# Tuning a minibinder against a DNA starvation/stationary phase protection protein

The surface this binder covers, on a DNA starvation/stationary phase protection protein from an Alphaproteobacteria bacterium, is almost entirely helical. It mixes acidic side chains with a lysine and with hydrophobic residues, including tryptophan, methionine and leucine, while a loop contributes a histidine.

Target sequence: MSKKKVIDGLISAVADSFVLYIKTQNYHWNVTGPHFKSLHLMFEDQYNDLFSAIDLLAERVRAVGSKVPATYAKYAELTHLEEGHEDLPAEKMIAELLRDQHIIVKTLSSVLKSAQEIGDEVTATIVTDRIEVHQKNAWMLESSIA

The starting design is a helical minibinder of 91 residues: SRREKFLDFLAIARIAAERLPGEIGKVSREYFERVDREGLHKEFEAPADFFHDLGKFLKERGYTQREIQRVPSRLFNMYQKVHAEVEAARQ

Folding the sequences together gives this model.
Amino acid sequence: MSKKKVIDGLISAVADSFVLYIKTQNYHWNVTGPHFKSLHLMFEDQYNDLFSAIDLLAERVRAVGSKVPATYAKYAELTHLEEGHEDLPAEKMIAELLRDQHIIVKTLSSVLKSAQEIGDEVTATIVTDRIEVHQKNAWMLESSIA
Amino acid sequence: SRREKFLDFLAIARIAAERLPGEIGKVSREYFERVDREGLHKEFEAPADFFHDLGKFLKERGYTQREIQRVPSRLFNMYQKVHAEVEAARQ
């Protein structure tokens, strides 16, 4: 049962990462305001990281013995994130992305616990590294609200 | 001011780079040598600009995608430790 918890958690992390990737790309294209340049570049850096993370997490799902649910409808069903909206002012875009970083950290932290329970050190290392990235991203987003 | 906050970030990040061990520490210090040599701090307005440029630096030197993700994250973690020490000392 613990191996199933790791698989299911990684699948959720893939879905969360994919939805955040789309949402961050949406806001990269659509953000406006006096801090456009810095926000535009920050969102680009963050969604490029997410693109790579999706592959890393999905390949780990395969390595631990499961297929990856990978249609856009299944991502929408599995994710804990809410859709983005292209018409938001910048501060609301930032606030949504910040909330989403915290949600993904929770998803990844659950995987970490499950992986540690079964001695899956490879999964534990992968998700720890992802948690660090998302915490940095959350800090950068928080710093942009002020 | 926003400029003062950024310069504070940079000062603490520099200390963090000095403390980091191994190859990650070495490349972080090399990046700061470039920042100093080229005056790049004058081009940066926010920490996001710093981390964006750091990522470019790593990519230009042929680092793997994993290293491009890990080096900034480790530097940031050390930054948070140094920042916490500075805040504690002010109390």
């Amino acid at each position: 049962m613990s191996k199933k918890k790791v698989i299911d958690g990684l699948i959720s992390a893939v879905a969360d990462s994919f939805v955040l990737y789309i949402k961050t790309q949406n806001y990269h294209w659509n953000v406006t305001g006096p801090h456009f340049k810095s926000l535009h570049l920050m969102f680009e850096d963050q969604y490029n990281d997410l693109f790579s993370a999706i592959d890393l997490l999905a390949e780990r799902v395969r390595a631990v013995g499961s297929k990856v649910p990978a249609t856009y409808a299944k991502y929408a069903e599995l994710t804990h994130l809410e859709e983005g909206h292209e018409d938001l002012p910048a501060e609301k875009m930032i606030a949504e992305l910040l909330r989403d970083q915290h949600i993904i950290v929770k998803t990844l932290s659950s995987v970490l616990k499950s992986a540690q329970e079964i001695g899956d050190e490879v999964t534990a290392t992968i998700v720890t590294d992802r948690i660090e990235v998302h915490q940095k991203n959350a800090w950068m987003l928080e710093s942009s609200i002020a | 001011s926003r400029r003062e906050k950024f310069l504070d970030f940079l000062a603490i990040a520099r200390i963090a780079a000095e403390r980091l061990p191994g190859e990650i520490g070495k490349v972080s210090r090399e990046y700061f040598e470039r920042v100093d040599r080229e005056g790049l701090h004058k081009e940066f307005e926010a920490p996001a600009d710093f981390f964006h440029d750091l990522g470019k630096f790593l990519k230009e030197r042929g680092y793997t995608q994993r290293e491009i993700q890990r080096v900034p994250s480790r530097l940031f973690n050390m930054y948070q430790k140094v920042h916490a020490e500075v805040e504690a000392a002010r109390q």

Each round makes a substitution in the best design so far and is compared with it. All structures and effects here come from computation, and none has been measured at the bench.

## Round 1: Asn77Arg

Asn77Arg, in the binder's fourth helix, leaves predicted affinity about the same. The asparagine rests against target Glu132 and hydrogen bonds to it, whereas the arginine only grazes it. Opposite charges can attract, but no salt bridge forms in this model, and Asn77 stays.

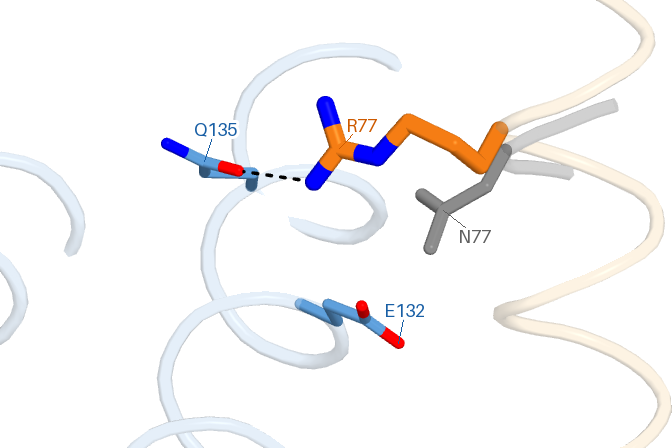
Asn77Arg beside target Glu132 and Gln135, with the old side chain in gray, the new one in orange and target residues in blue. Each close-up shows one of several predicted models, with close polar atoms joined by dashes; the text goes by what most predictions agree on, which may be fewer bonds.

## Round 2: Tyr79Leu

With Tyr79Leu, also in the fourth helix, the modelled interaction gets weaker. Tyrosine lies against target Trp139, while leucine finds no lasting contact with the target. Leucine is hydrophobic too, but it probably lacks the reach and broad face that let a ring meet this tryptophan. The tyrosine is retained.

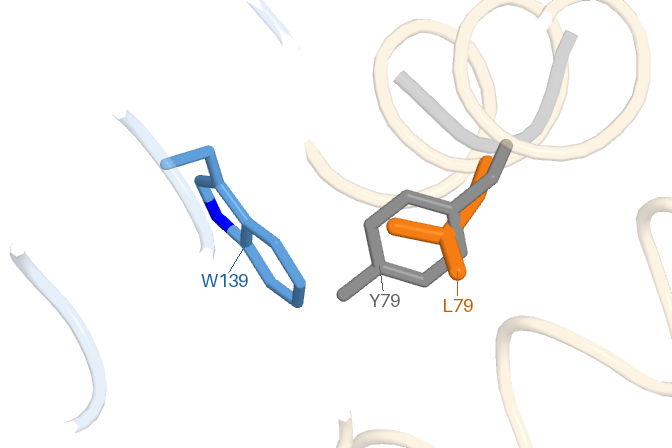
Tyr79Leu and target Trp139.

## Round 3: Glu45Ser

The loop substitution Glu45Ser makes no real difference in silico. Glutamate only brushes target Ser38, and the shorter serine forms a hydrogen bond with it. Such a bond may do little more than replace one with water, which would explain the flat result. The binder keeps Glu45.

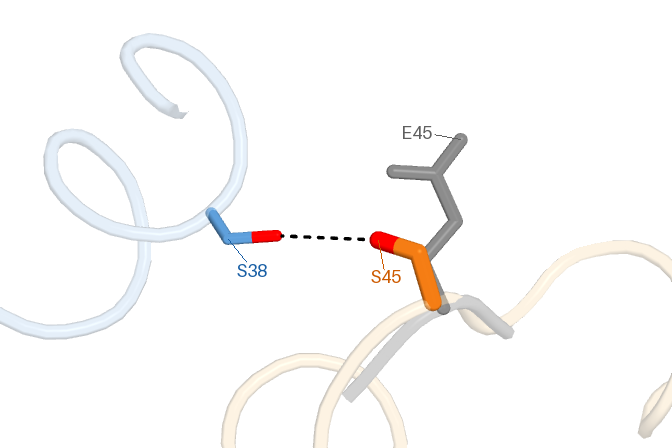
Glu45Ser next to target Ser38.

## Round 4: His52Leu

His52Leu, in the third helix, is predicted to impair binding and is dropped. Both side chains sit against target Leu41 and Asp45, but only histidine hydrogen bonds to the aspartate. Leucine plausibly covers that charged group without offering it a polar partner.

Other contacts change too. Binder Arg2, Ala48 and Asp49 let go of target His35, Met42 and Ser38, respectively, while binder Pro72 and Ser73 settle against target Lys136 and Val133. The cost may therefore extend beyond the substituted position.

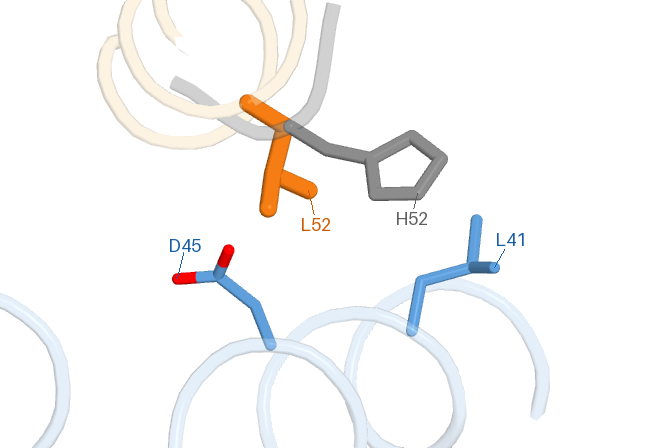
His52Leu with target Leu41 and Asp45.

## Round 5: Pro72Lys

Predicted affinity is higher with Pro72Lys, which is carried forward. The proline, in the fourth helix, hardly reaches target Lys136, and the lysine makes only glancing contact with target Asp45 and Lys136, so direct contacts explain little.

The binder does shift on the target. Its Asp49 now leans on target Ser38 and its Gln69 hydrogen bonds to target Lys136, while its Arg74 loses a salt bridge to target Glu132. Proline cannot donate a backbone hydrogen bond, so replacing it may relax the helix. A positive charge near target Asp45 may also help.

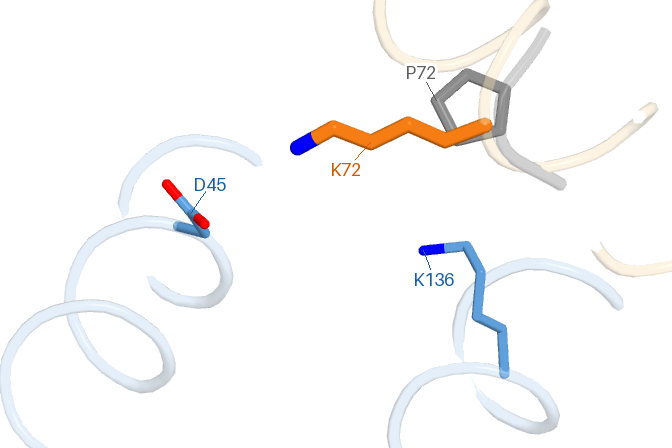
Pro72Lys near target Asp45 and Lys136.

## Round 6: Gln65Glu

Gln65Glu is predicted to bind about as well as the best design so far and is not kept. Either side chain at this fourth-helix position merely skims target Ser52. Binder Gln69 loses its hydrogen bond to target Asp49, at no evident net cost.

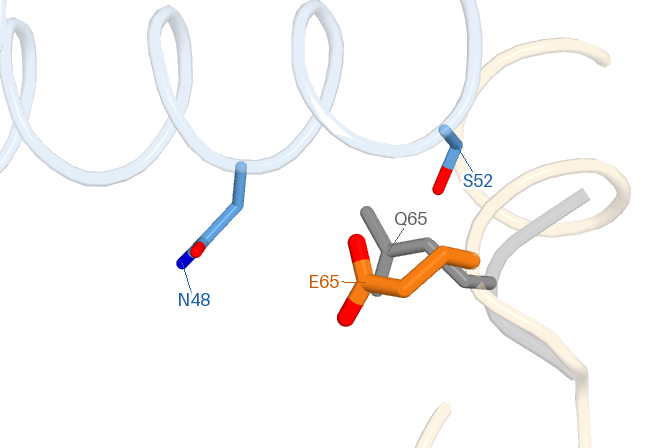
Gln65Glu with target Asn48 and Ser52.

## Round 7: Val82Ala

The modelled interaction is essentially unchanged by Val82Ala. Neither residue, farther along the fourth helix, holds a contact with the target, which probably explains why trimming the side chain matters so little. Binder Asp49 stops leaning on target Ser38 without apparent consequence, and Val82 remains.

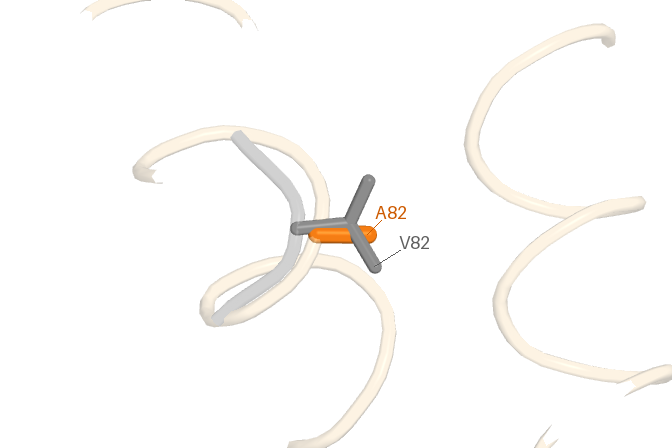
Val82Ala, with no target residue close enough to be drawn.

## Round 8: Arg2Lys

Arg2Lys, in the first helix, underperforms in silico. Arginine lies against His35 in the target's loop, and lysine scarcely meets it. Since both are positive, the difference likely comes from arginine's extra length and flat guanidinium group, which suits contact with a ring. Arg2 stays.

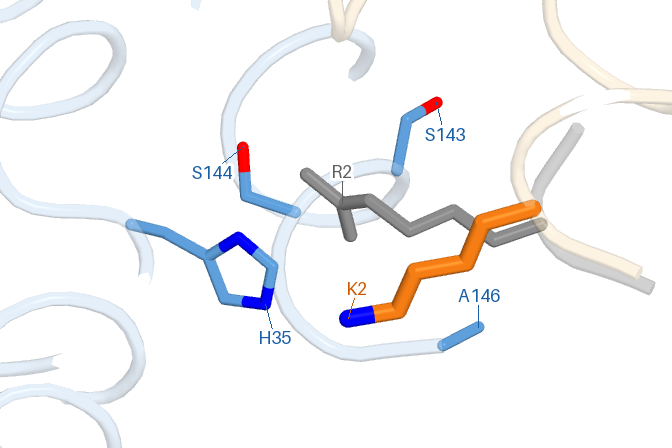
Arg2Lys with target His35, Ser143, Ser144 and Ala146.

## Round 9: Gln69Glu

Gln69Glu is predicted to improve binding and joins Pro72Lys in the best design so far. From the fourth helix, glutamine hydrogen bonds to target Asp49 and Lys136 and touches target Val133. Glutamate forms a salt bridge with Lys136 while pressing against Asp49, which brings like charges close together. The attraction to the lysine apparently outweighs that repulsion.

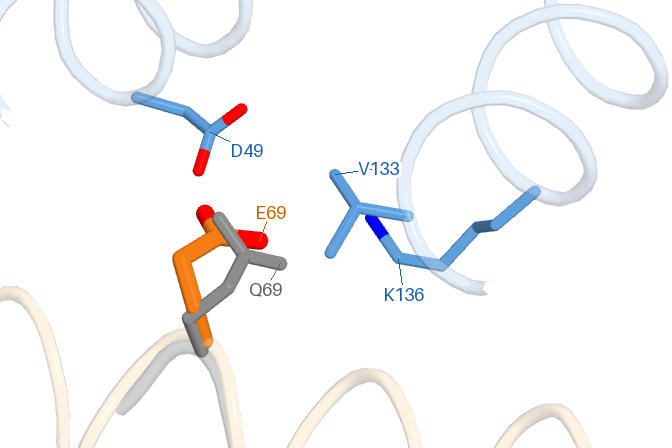
Gln69Glu among target Asp49, Val133 and Lys136.

## Round 10: Asn77Arg

Tried on the updated design, Asn77Arg again leaves predicted affinity level. This time arginine does form a salt bridge with target Glu132, replacing the asparagine's hydrogen bond, while binder Arg66 loses contact with target Leu56. Trading one polar interaction for another seems to bring little net gain, so Asn77 is retained.

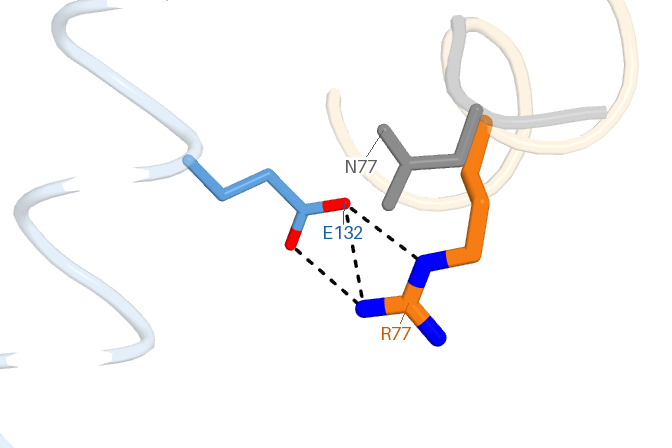
Asn77Arg and target Glu132.

## Round 11: Lys72Glu

The charge reversal Lys72Glu is predicted to bind worse and is discarded. Lysine only brushes target Asp45 and Lys136, whereas glutamate forms a salt bridge with Lys136, and binder Glu45 gains a hydrogen bond to target Ser38.

These gains do not account for the result. One possibility is that another negative charge is unwelcome near target Asp45 and the binder's own Glu69, which already pairs with target Lys136.

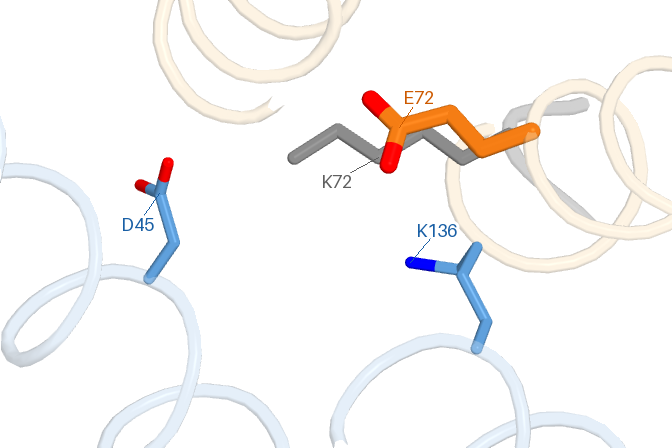
Lys72Glu near target Asp45 and Lys136.

## Round 12: Pro47Trp

Pro47Trp, in the third helix, lowers predicted affinity. Proline nestles against target Trp139, and tryptophan keeps that contact while also reaching target Ser143. The contacts alone give no reason for the decline, though the bulky ring may fit awkwardly where the compact, rigid proline sits. Pro47 is kept.

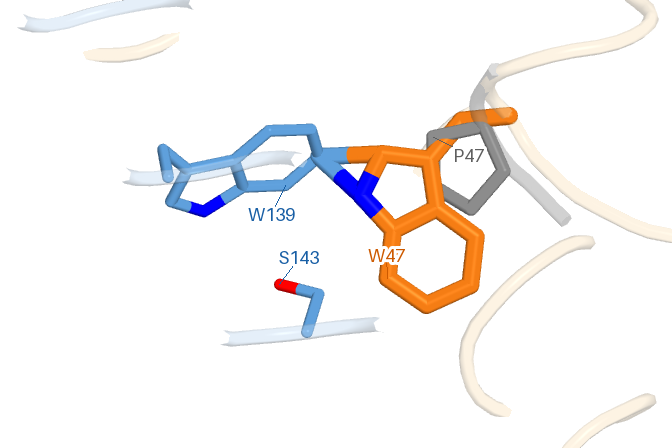
Pro47Trp with target Trp139 and Ser143.

## Round 13: Ser73Asn

Ser73Asn has no appreciable effect on the modelled interaction. Serine, in the fourth helix, is barely within reach of target Val133 and Lys136, and asparagine rests against target Glu132 instead. A somewhat larger polar side chain seems to add little here, and the substitution is set aside.

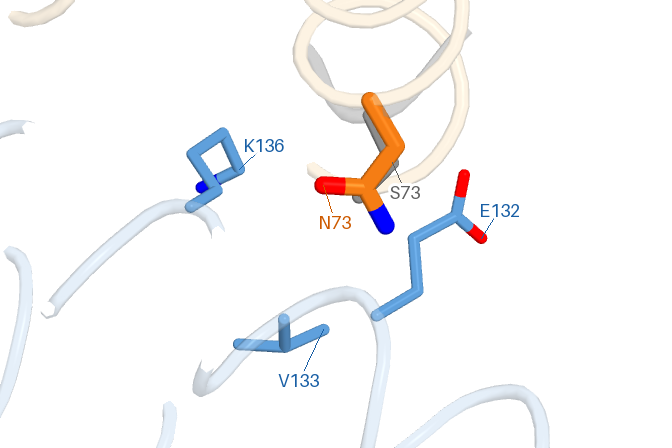
Ser73Asn beside target Glu132, Val133 and Lys136.

## Round 14: Ala48Glu

The modelled interaction weakens with Ala48Glu, in the third helix. Alanine sits against target Met42. Glutamate keeps that contact, touches target Ser38 and hydrogen bonds to target Ser144. Elsewhere, binder Arg66 gains a salt bridge to target Asp55, and binder Arg74 pairs with target Asp129 and Glu132.

The added contacts leave the outcome unexplained. Stripping water from a carboxylate beside a hydrophobic methionine may cost more than they return. Ala48 stays.

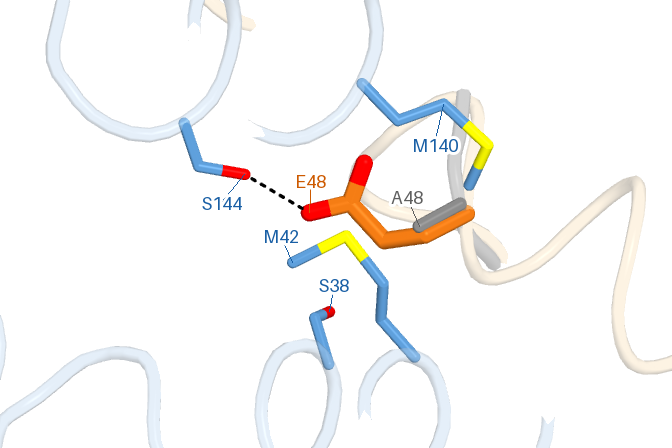
Ala48Glu with target Ser38, Met42, Met140 and Ser144.

## Round 15: Lys5Ile

Predicted binding holds steady with Lys5Ile, in the first helix. Lysine just grazes Ala146 at the end of the target chain, and isoleucine has no persistent target contact. The position appears peripheral, and the substitution is not carried forward.

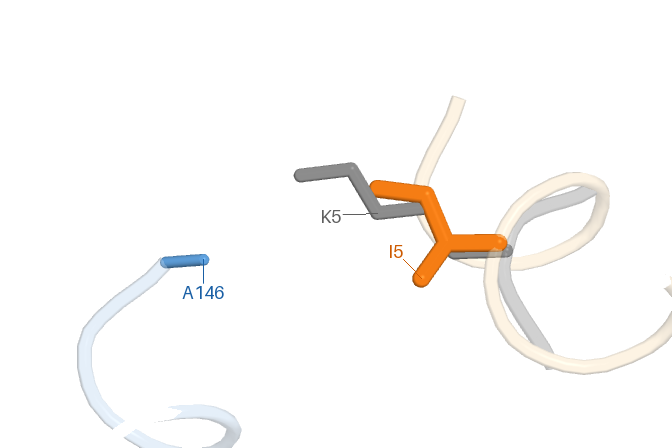
Lys5Ile and target Ala146.

## Round 16: Ser73Val

Ser73Val outperforms the best design so far in silico and is adopted. Where serine only skims target Val133 and Lys136, valine fits against both of them and against target Glu132. Neighboring binder Lys72 also settles onto target Lys136.

Valine's branched hydrocarbon probably suits the patch formed by the target's valine and the carbon stems of its charged neighbors. That would also explain why polar asparagine, which rests only on Glu132, brings no benefit.

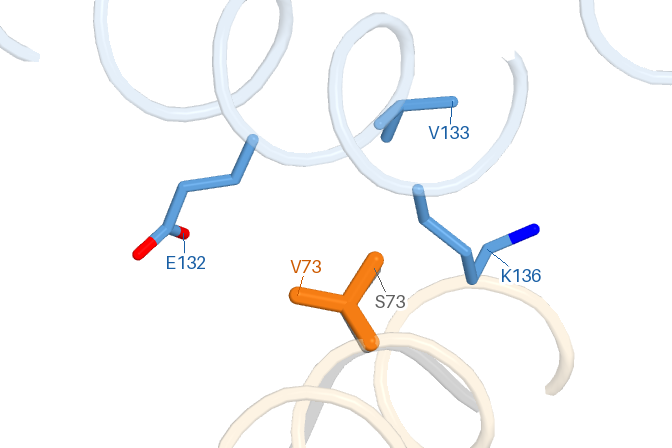
Ser73Val beside target Glu132, Val133 and Lys136.

## The final design: Gln69Glu/Pro72Lys/Ser73Val

The best design overall carries Gln69Glu/Pro72Lys/Ser73Val, all in the fourth helix. It is predicted to bind far better than the starting design, and its interface is modelled with confidence. In this model, binder Lys72 also forms a salt bridge with target Asp45.

Final sequence: SRREKFLDFLAIARIAAERLPGEIGKVSREYFERVDREGLHKEFEAPADFFHDLGKFLKERGYTQREIERVKVRLFNMYQKVHAEVEAARQ

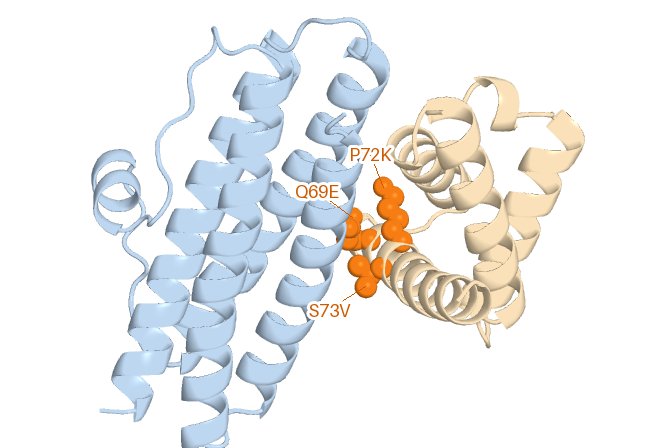
The whole final complex, with the target in pale blue, the binder in pale orange and the Gln69Glu/Pro72Lys/Ser73Val side chains as orange spheres.

## What this target wants from a binder

The predictions favor a fourth helix that fits closely around target Lys136 and Val133. That means glutamate at binder position 69 to pair with the lysine, a small hydrophobic valine at 73, and lysine rather than proline or glutamate at 72, within reach of target Asp45.

Around target Trp139 and Met140, the models place binder Phe9, Pro47, Phe51, Phe76 and Tyr79. They prefer compact proline to tryptophan at 47 and aromatic tyrosine to leucine at 79, while the phenylalanines remain untested. Elsewhere they favor binder His52 for its likely useful hydrogen bond to target Asp45, small, uncharged Ala48 against target Met42, and Arg2 against target His35. Leucine at 52, glutamate at 48 and even lysine at 2 all lower predicted affinity.

The substitutions tried at binder positions 5, 45, 65, 77 and 82 make little computed difference. Extra hydrogen bonds and salt bridges are an unreliable guide on this surface, where the predictions seem to reward side chains whose size and charge suit their whole neighborhood.